# Antibody side-chain swaps against an S24 family peptidase

The target is an S24 family peptidase from Gammaproteobacteria, possibly just one domain of it.

Target sequence: MLGTIEDKSPILVDVGITDFVDEGAYVFTWLQHLFVKRVQIHDAEHYLLVSDNKSFEPQKARMEDVHFQAKVLGAWNFRKL

Starting Fv, with heavy chain (HC) and light chain (LC) each numbered sequentially: VH: QVQLTESGPGLVAPSQSLSITCTVSGFSDSIRFIHWVRQPPGKGLEWLVVIQGPDRKYYNSALKSRLSISKDNSKSQVFLKMNSLQTDDTAMYYCARLYGMQYWGQGTTLTVSS VL: DIELTQSPATLSVTPGDSVSLSCRASQSVEDSLHWYQQKSHESPRLLIKYATESMSGIPSRFSGSGSGTDFTLSINSVETEDFGMYFCQQSSDYPLTFGGGTKLEIK

Structure prediction before any mutation:
């Protein structure tokens, strides 16, 4: 009998990466909230925070306000059976 | 609390190289966005270089060929090197964090003289 | 490189006067323009970040305005402790650049 399994997206992170190293997805705090988003350099003092959901516009964030906790290495989806 | 402290040789002969160290202390994010800025006696501020992250470095255009910057995270230190020193490189050299909560070191004087 | 032009080079004023210091950028820096004070034998001190945002502990007589290419630092009722050098600095694009400075001195 198949149970009800919600599709959850566990992520694999490298907690040793706590600074921007290259474009990619990061776990970070911004304005005292925790996010998982793709981070790009926008200009000399801003990151561009990009959601995988394209209905959300990219957000420009001051580098001083972004505190990286980890870099995302991968994500998995559980399939409903 | 973050503190930045510069240390360097003080006096160097022309044509020699400068090597100065910025030591970061405190319990904040350690060595993100460390800049070097210099000020010749009685003159304005000149930005030299930043190290933003492991492989992200940006240099003053006029001085790029003579400058290098590196860091040692385990020692919380940033290193500035400048080659082929001339007398007009005589200045106060500051390390600073120029974004967000800004921090400036007290500066270290470099005199380039025979 | 983005050039910042500060004017005037020197302001001679009496305590109690109100003054404005100008910084013009050779191209738009949006709001990425910062103001520093430097007194003799001291490190620079950030007064205003992002054109208008006063740093903690800065007297309310200091204010910044402008965006794009034209910026102003205003000092309302100058006090004797305010004399020294004032620099603008942009962080819109590398290389970062400082203006040449404005000296505020007692008349």
């Amino acid at each position: 009998m198949l149970g009800t399994i919600e599709d959850k997206s566990p992520i694999l992170v490298d907690v040793g990466i706590t600074d921007f190293v290259d474009e990619g997805a990061y776990v970070f705090t911004w304005l005292q909230h925790l996010f998982v988003k793709r981070v790009q350099i926008h200009d000399a003092e801003h990151y561009l925070l990009v959601s995988d959901n394209k209905s959300f516009e990219p957000q420009k964030a001051r580098m001083e306000d972004v505190h990286f906790q980890a870099k995302v290495l991968g994500a998995w989806n559980f399939r409903k059976l | 609390q973050v503190q930045l402290t510069e240390s360097g040789p003080g006096l160097v002969a022309p044509s020699q190289s400068l090597s100065i160290t910025c030591t970061v202390s405190g319990f904040s994010d350690s060595i993100r966005f460390i800049h070097w800025v210099r000020q010749p006696p009685g003159k304005g501020l000149e930005w030299l270089v930043v190290i933003q992250g492991p492989d992200r470095k940006y240099y003053n255009s006029a001085l790029k060929s003579r400058l290098s910057i590196s860091k040692d995270n385990s020692k919380s230190q940033v290193f500035l090197k400048m080659n082929s020193l001339q007398t007009d490189d005589t200045a106060m050299y500051y390390c600073a964090r120029l974004y967000g909560m800004q921090y400036w070191g007290q500066g270290t004087t470099l005199t380039v003289s025979s | 490189d983005i050039e910042l032009t500060q004017s005037p080079a020197t302001l001679s004023v009496t305590p109690g006067d109100s003054v404005s210091l100008s910084c013009r950028a050779s191209q738009s820096v949006e709001d990425s323009l910062h103001w520093y004070q430097q007194k003799s034998h001291e490190s620079p001190r950030l007064l205003i970040k992002y054109a208008t945002e006063s740093m903690s502990g800065i007297p309310s007589r200091f204010s910044g305005s402008g965006s794009g290419t034209d910026f102003t630092l205003s000092i309302n009722s100058v006090e004797t402790e305010d004399f020294g050098m004032y620099f603008c600095q942009q962080s819109s694009d590398y290389p970062l650049t400082f203006g040449g400075g404005t000296k505020l001195e007692i008349k």

Every structure and outcome here was computed, and none was measured at the bench.

## 1. HC R56K and LC H34F

HC Arg56, in CDR-H2, lay against the target's Phe20, while LC His34, in CDR-L1, only grazed its Glu45. With both swaps, the modelled interface deteriorated, so the starting Fv remained the working design.

The candidate could not be placed reliably. Lysine keeps the charge but lacks arginine's flat guanidinium group, and phenylalanine offers a carboxylate no hydrogen bond, so either swap may have contributed.

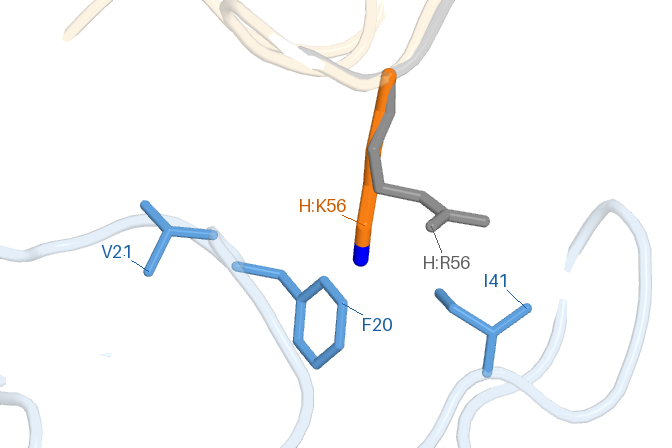
HC R56K near target Phe20, Val21 and Ile41, with the old side chain gray, the new one orange and target residues blue. Throughout, dashed lines are the polar contacts of just the one model drawn; the text counts only contacts that most of the models share.

## 2. HC R56M/Y99K and LC S91Y/S92R

HC Arg56 touched the target's Phe20, and HC Tyr99 in CDR-H3 rested on Glu45 and Glu64. In CDR-L3, LC Ser91 hydrogen-bonded to Glu45 and LC Ser92 brushed Asp43 and Ala44. Predicted affinity fell, and the swaps were dropped.

No dependable pose emerged. Adding positive charges near acidic residues was not enough, perhaps because a bulky tyrosine could not reproduce Ser91's close hydrogen bond.

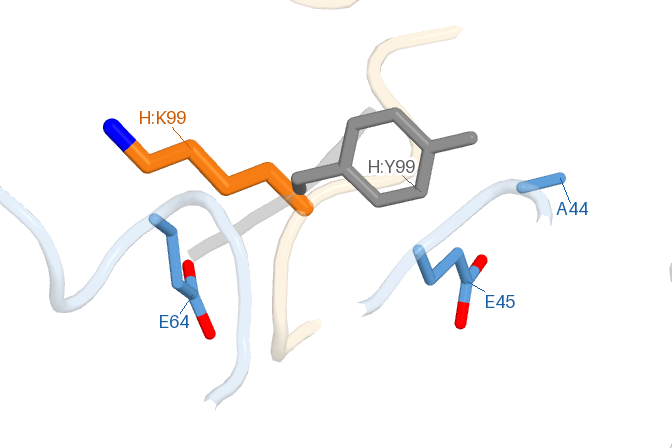
HC Y99K beside target Ala44, Glu45 and Glu64.

## 3. LC S32N/S92Y

Both serines made only glancing contact with the target, Ser32 of CDR-L1 at His46 and Ser92 at Asp43 and Ala44. This candidate was a better predicted binder and became the working design.

LC Asn32 hydrogen-bonded to Asp43. LC Tyr92 packed against the same aspartate and formed a backbone-to-backbone hydrogen bond with Ala44, while LC Glu30 picked up a hydrogen bond to His42. The larger polar side chains probably filled underused space, though their contributions cannot be separated.

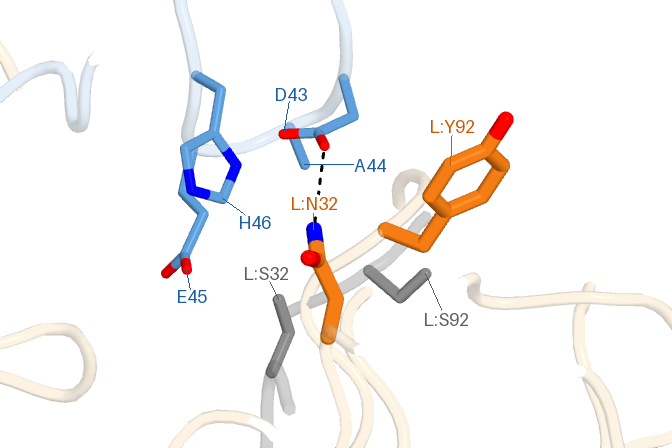
LC S32N/S92Y with target Asp43, Ala44, Glu45 and His46.

## 4. LC D31P/L96R

LC Asp31 in CDR-L1 formed a salt bridge with the target's Lys60, and LC Leu96 in CDR-L3 just reached Ala44. The pair was predicted to be very harmful and was discarded.

The pose was too uncertain to read. Proline cannot form that salt bridge and restricts the loop backbone, while arginine may fit badly at a position that usually lies between the antibody's chains.

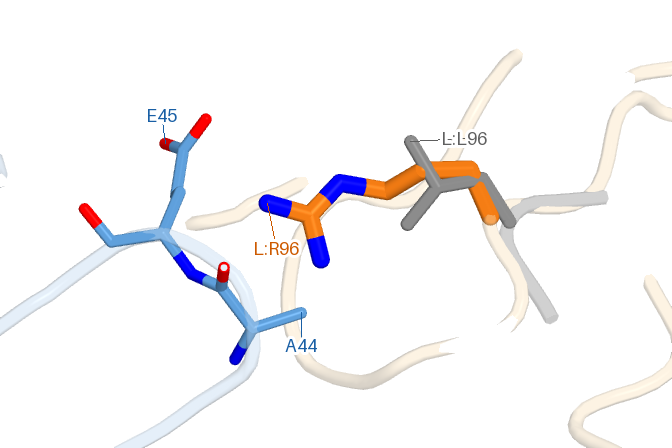
LC L96R near target Ala44 and Glu45, overlaid on the earlier pose.

## 5. HC R56I and LC E30Y

In the working design, HC Arg56 packed against the target's Asp19, Phe20 and Tyr47, with a salt bridge to Asp19 and a hydrogen bond to Tyr47. LC Glu30 paired with Lys60 and bonded to His42, although it sat near the like-charged Asp43. Predicted affinity fell sharply, leaving the working design unchanged.

Ile56 retained only the Phe20 packing, and Tyr30 found no lasting partner. Losing polar contacts on both chains probably outweighed any relief of repulsion with Asp43.

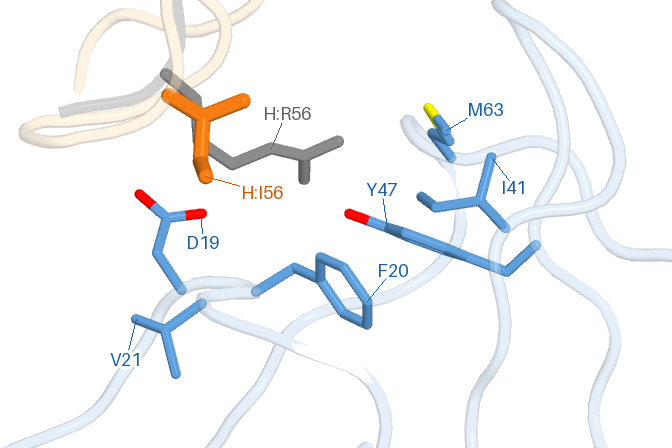
HC R56I among target Asp19, Phe20, Val21, Ile41, Tyr47 and Met63.

## 6. HC Y99Q and LC N32D/Y50R/L96P

HC Tyr99 packed on the target's Glu45 and bonded to the Ala44 backbone. LC Asn32 bonded to Asp43, and LC Leu96 skimmed Ala44. LC Tyr50, in CDR-L2, hydrogen-bonded to Glu45 and lay across it, His46 and Arg62. The candidate was expected to be a much weaker binder and was set aside.

With no trustworthy pose, the cause is uncertain. Charge repulsion is plausible, since Asp32 would face Asp43 and Arg50 would approach Arg62.

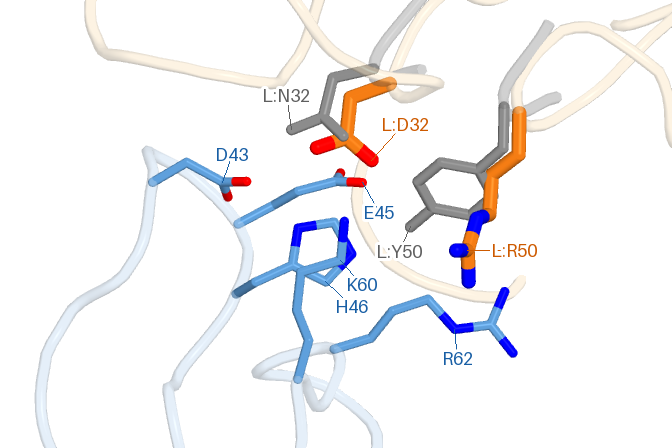
LC N32D/Y50R overlaid on the earlier pose, with target Asp43, Glu45, His46, Lys60 and Arg62.

## 7. HC Q52R and LC N32S

HC Gln52 in CDR-H2 lightly touched the target's Ala44 and Met63, and LC Asn32 held its hydrogen bond to Asp43. The modelled interface deteriorated badly, so neither swap was kept.

The binding geometry was unresolved. Serine is probably too short to bond with Asp43, and a long, charged arginine may be awkward between two nonpolar side chains.

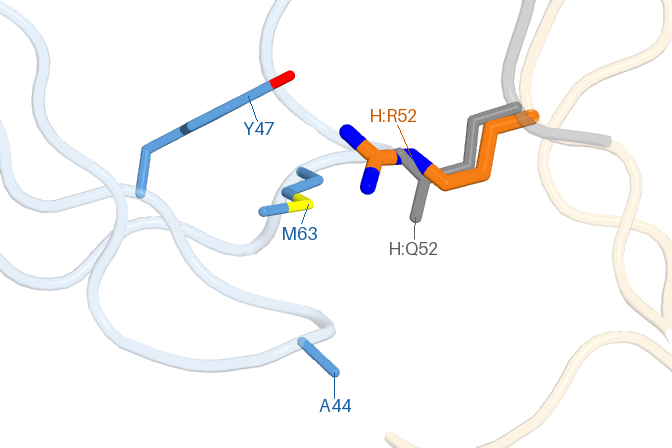
HC Q52R near target Ala44, Tyr47 and Met63.

## 8. HC F33W/G100A

HC Phe33 in CDR-H1 sat on the target's helical Met63 and Glu64, while HC Gly100 in CDR-H3 grazed Arg62 and Glu64. Enlarging both gave a poorer predicted binder, which was not pursued.

Trp33 packed only on Met63, and Ala100 had no persistent contact. HC Arg32 lost its hydrogen bonds to the Met63 and Val66 backbone, and HC Arg56 stopped packing on Asp19. The added bulk may have nudged the heavy chain away.

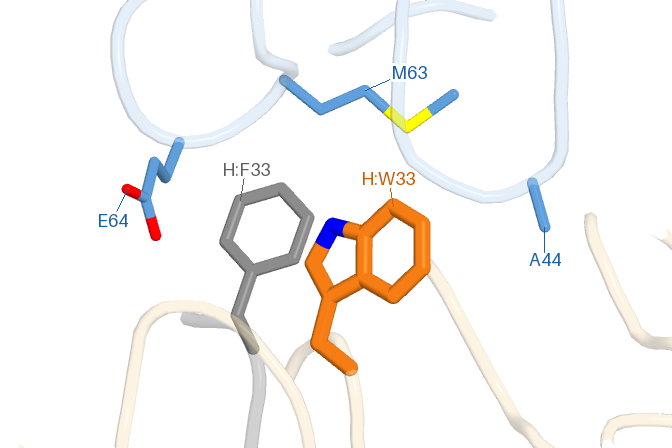
HC F33W beside target Ala44, Met63 and Glu64.

## 9. LC D31L/S91N

LC Asp31 was paired with the target's Lys60, and LC Ser91 both packed against and hydrogen-bonded to Glu45. These swaps were predicted to be harmful, and the working design stood.

Asn91 preserved the serine's interactions, but Leu31 made no stable contact. The missing salt bridge is the likelier cause, consistent with the proline candidate at that position.

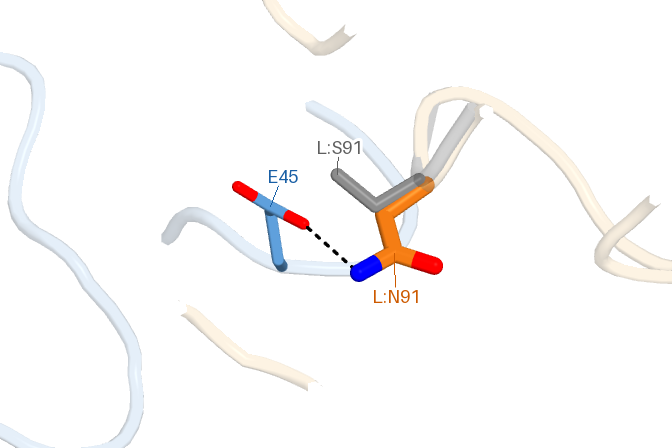
LC S91N next to target Glu45.

## 10. HC Y99N and LC D31E

HC Tyr99 leaned on the target's Glu45 and bonded to the Ala44 backbone, while LC Asp31 bridged to Lys60. Predicted affinity rose, and both swaps entered the working design.

Asn99 still packed on Glu45, and Glu31 kept the salt bridge. LC His34 gained a hydrogen bond to Glu45, and LC Glu53 a salt bridge with Arg62. Against that, Tyr99's backbone bond went, as did HC Arg56's packing on Asp19, HC Arg97's salt bridge with Glu64 and LC Tyr94's bond to Ala44. A smaller residue at 99 may have let the light chain settle closer, but this trade does not clearly explain the gain.

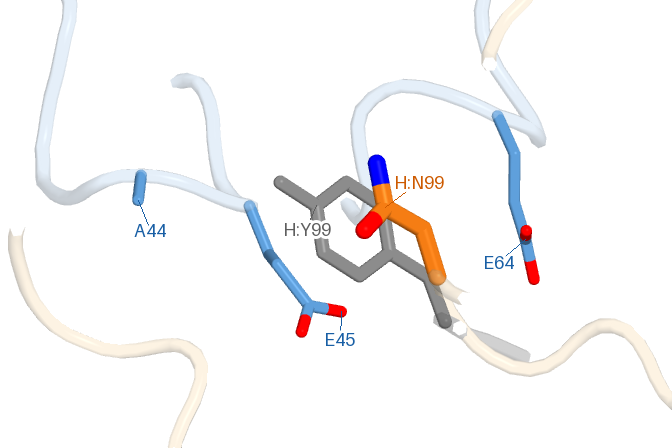
HC Y99N with target Ala44, Glu45 and Glu64.

## 11. HC P54I/N99Y and LC E31D/N32S

HC Pro54 in CDR-H2 barely reached the target's Asp19. The other swaps restored starting residues where HC Asn99 touched Glu45, LC Glu31 paired with Lys60 and LC Asn32 bonded to Asp43. The result was a far poorer predicted binder and was abandoned.

Tyr99 and Asp31 kept those contacts, but Ser32 only brushed Asp43 and Ile54 engaged nothing consistently. HC Arg56 lost its polar links to Asp19 and Tyr47, and LC Glu30 its bond to His42. The damage therefore seemed spread over both chains.

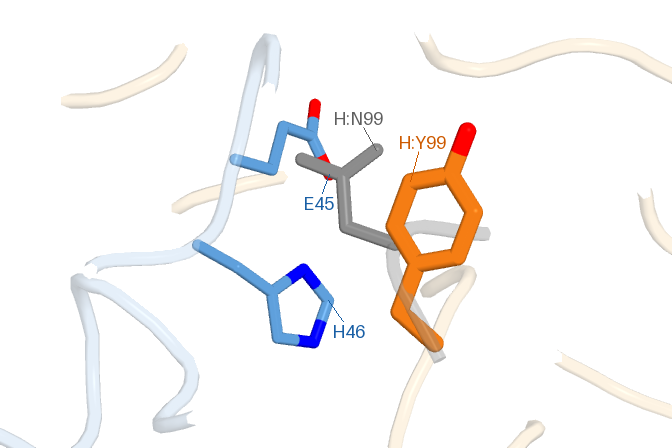
HC N99Y with target Glu45 and His46, the earlier binder overlaid on the new pose.

## 12. HC S30P/P54A

HC Ser30 in CDR-H1 had no regular contact with the target, and HC Pro54 grazed Asp19. The pair was predicted to be harmless but no real help, so the working design stayed as it was.

Pro30 also stayed clear of the target. Ala54 hydrogen-bonded to Asp19 through its backbone, which has the NH that proline lacks. That bond was either worth little or offset by the other swap.

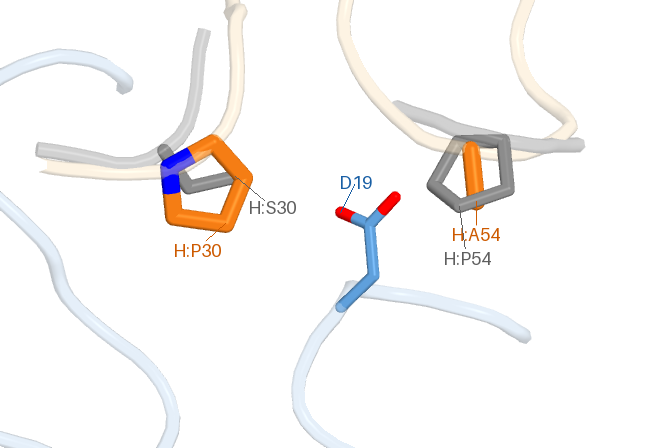
HC S30P/P54A near target Asp19.

## 13. HC Q52H/P54A/Q102G and LC D93S

HC Gln52 lightly touched the target's Asp19, Ala44 and Met63, HC Pro54 skimmed Asp19, and LC Asp93 in CDR-L3 brushed Ala44. HC Gln102 in CDR-H3 had no stable contact. The modelled interface improved, and all four swaps were carried forward.

The new residues did little directly: His52 grazed Met63, Ala54 grazed Asp19 through Val21, Ser93 stayed by Ala44, and Gly102 made no lasting contact. HC Arg32 gained a salt bridge with Asp19 as HC Arg56 lost its polar links to Asp19 and Tyr47. Removing a negative charge near the acidic Asp43 and Glu45 may have helped, but no single swap can be credited.

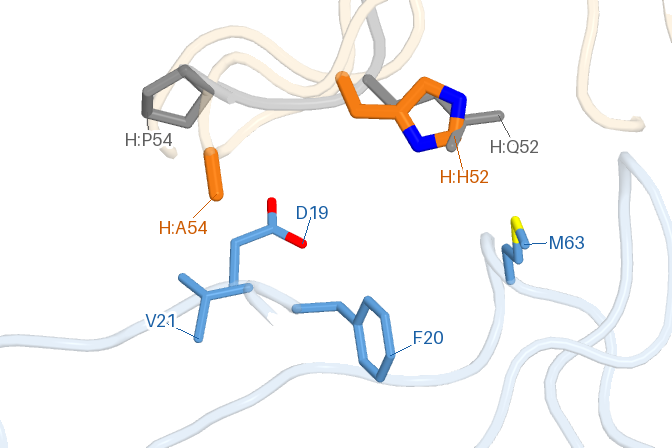
HC Q52H/P54A with target Asp19, Phe20, Val21 and Met63, the earlier binder overlaid on the new pose.

## 14. HC R32H/A54K

HC Arg32 in CDR-H1 tied together the target's Asp19, through a salt bridge, and the backbone of Met63 and Val66, through hydrogen bonds. HC Ala54 lay lightly along Asp19 through Val21. Predicted affinity dropped steeply, and the swaps were rejected.

The pose shifted, leaving His32 and Lys54 only glancing contact with Asp19. Histidine probably lacks the reach and charge to replace arginine. Lysine may also be too large at 54, as isoleucine may have been.

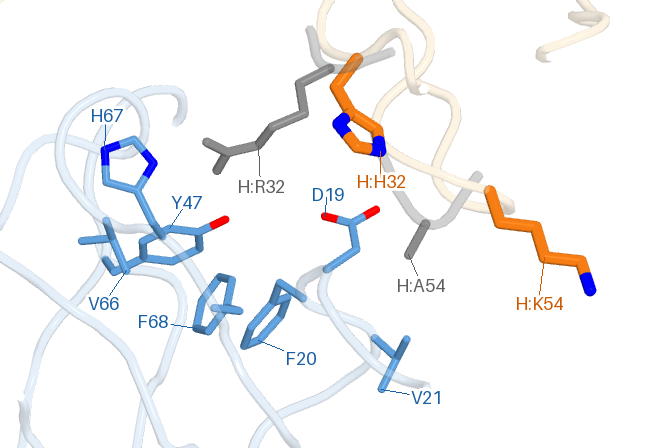
HC R32H/A54K with target Asp19, Phe20, Val21, Tyr47, Val66, His67 and Phe68.

## 15. HC G53H/N99K and LC H34K/S91R

HC Gly53 in CDR-H2 just touched the target's Asp19, and HC Asn99 packed on Glu45 and Glu64. LC His34 and Ser91 each hydrogen-bonded to Glu45. This candidate was expected to be a far weaker binder and was not adopted.

Its new contacts looked attractive. Lys34 and Arg91 both formed salt bridges with Glu45, and His53 packed on Asp19 and Phe20, bonding to the latter's backbone. Lys99 packed on Glu64, which also gained contacts with LC Lys49 and Tyr50. However, HC Arg32 lost its bonds to the Met63 and Val66 backbone, and HC Phe33 left Met63. Crowding long, positive side chains together probably cost more than the new pairs returned.

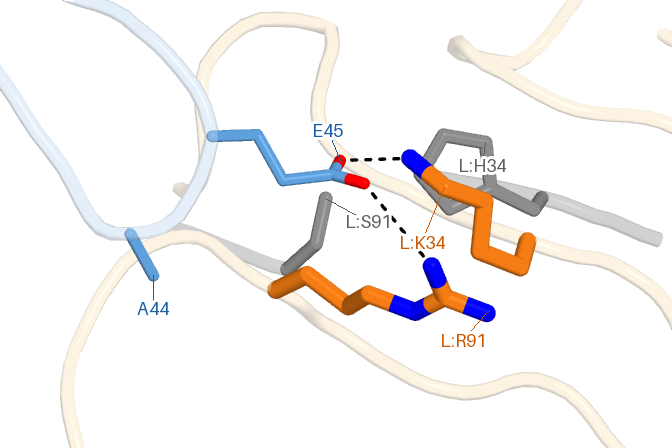
LC H34K/S91R beside target Ala44 and Glu45.

## What the predictions favor at this site

The best design was candidate 13, carrying HC Q52H/P54A/Y99N/Q102G and LC D31E/S32N/S92Y/D93S. It was a far better predicted binder than the start, with moderate confidence in the modelled interface.

Final sequence: VH: QVQLTESGPGLVAPSQSLSITCTVSGFSDSIRFIHWVRQPPGKGLEWLVVIHGADRKYYNSALKSRLSISKDNSKSQVFLKMNSLQTDDTAMYYCARLNGMGYWGQGTTLTVSS VL: DIELTQSPATLSVTPGDSVSLSCRASQSVEENLHWYQQKSHESPRLLIKYATESMSGIPSRFSGSGSGTDFTLSINSVETEDFGMYFCQQSYSYPLTFGGGTKLEIK

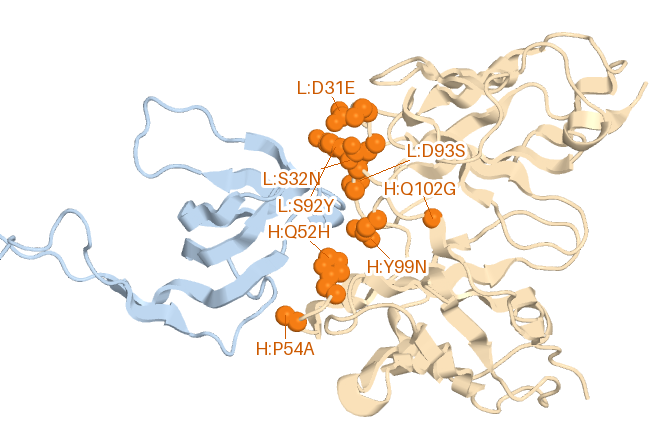
The final complex, with the target pale blue, the binder pale orange and the changed side chains as orange spheres.

Around the target's Asp43, Ala44 and Glu45, the predictions favor largely neutral, polar partners: compact Asn32, His34 and Ser91 on the LC, Asn99 on the HC, and LC tyrosines at 50, 92 and 94 for packing. The target's Lys60 and Arg62 suit acidic partners, supplied by LC Glu30, Glu31 and Glu53.

On the heavy chain, they favor Arg32 to link Asp19 with the Met63 and Val66 backbone, Phe33 against Met63 and Glu64, and Arg56 along Phe20 and Val21. Arg97 pairs with Glu64, Met101 packs against it, and position 54 appears best kept small.

The predictions argue against removing the acids facing Lys60, shortening LC Asn32 or making it acidic, adding bulk at HC 33 and 100, and clustering positive charges around Glu45. Since every candidate combined swaps, these preferences are inferences, and extra contacts alone did not guarantee a better predicted binder.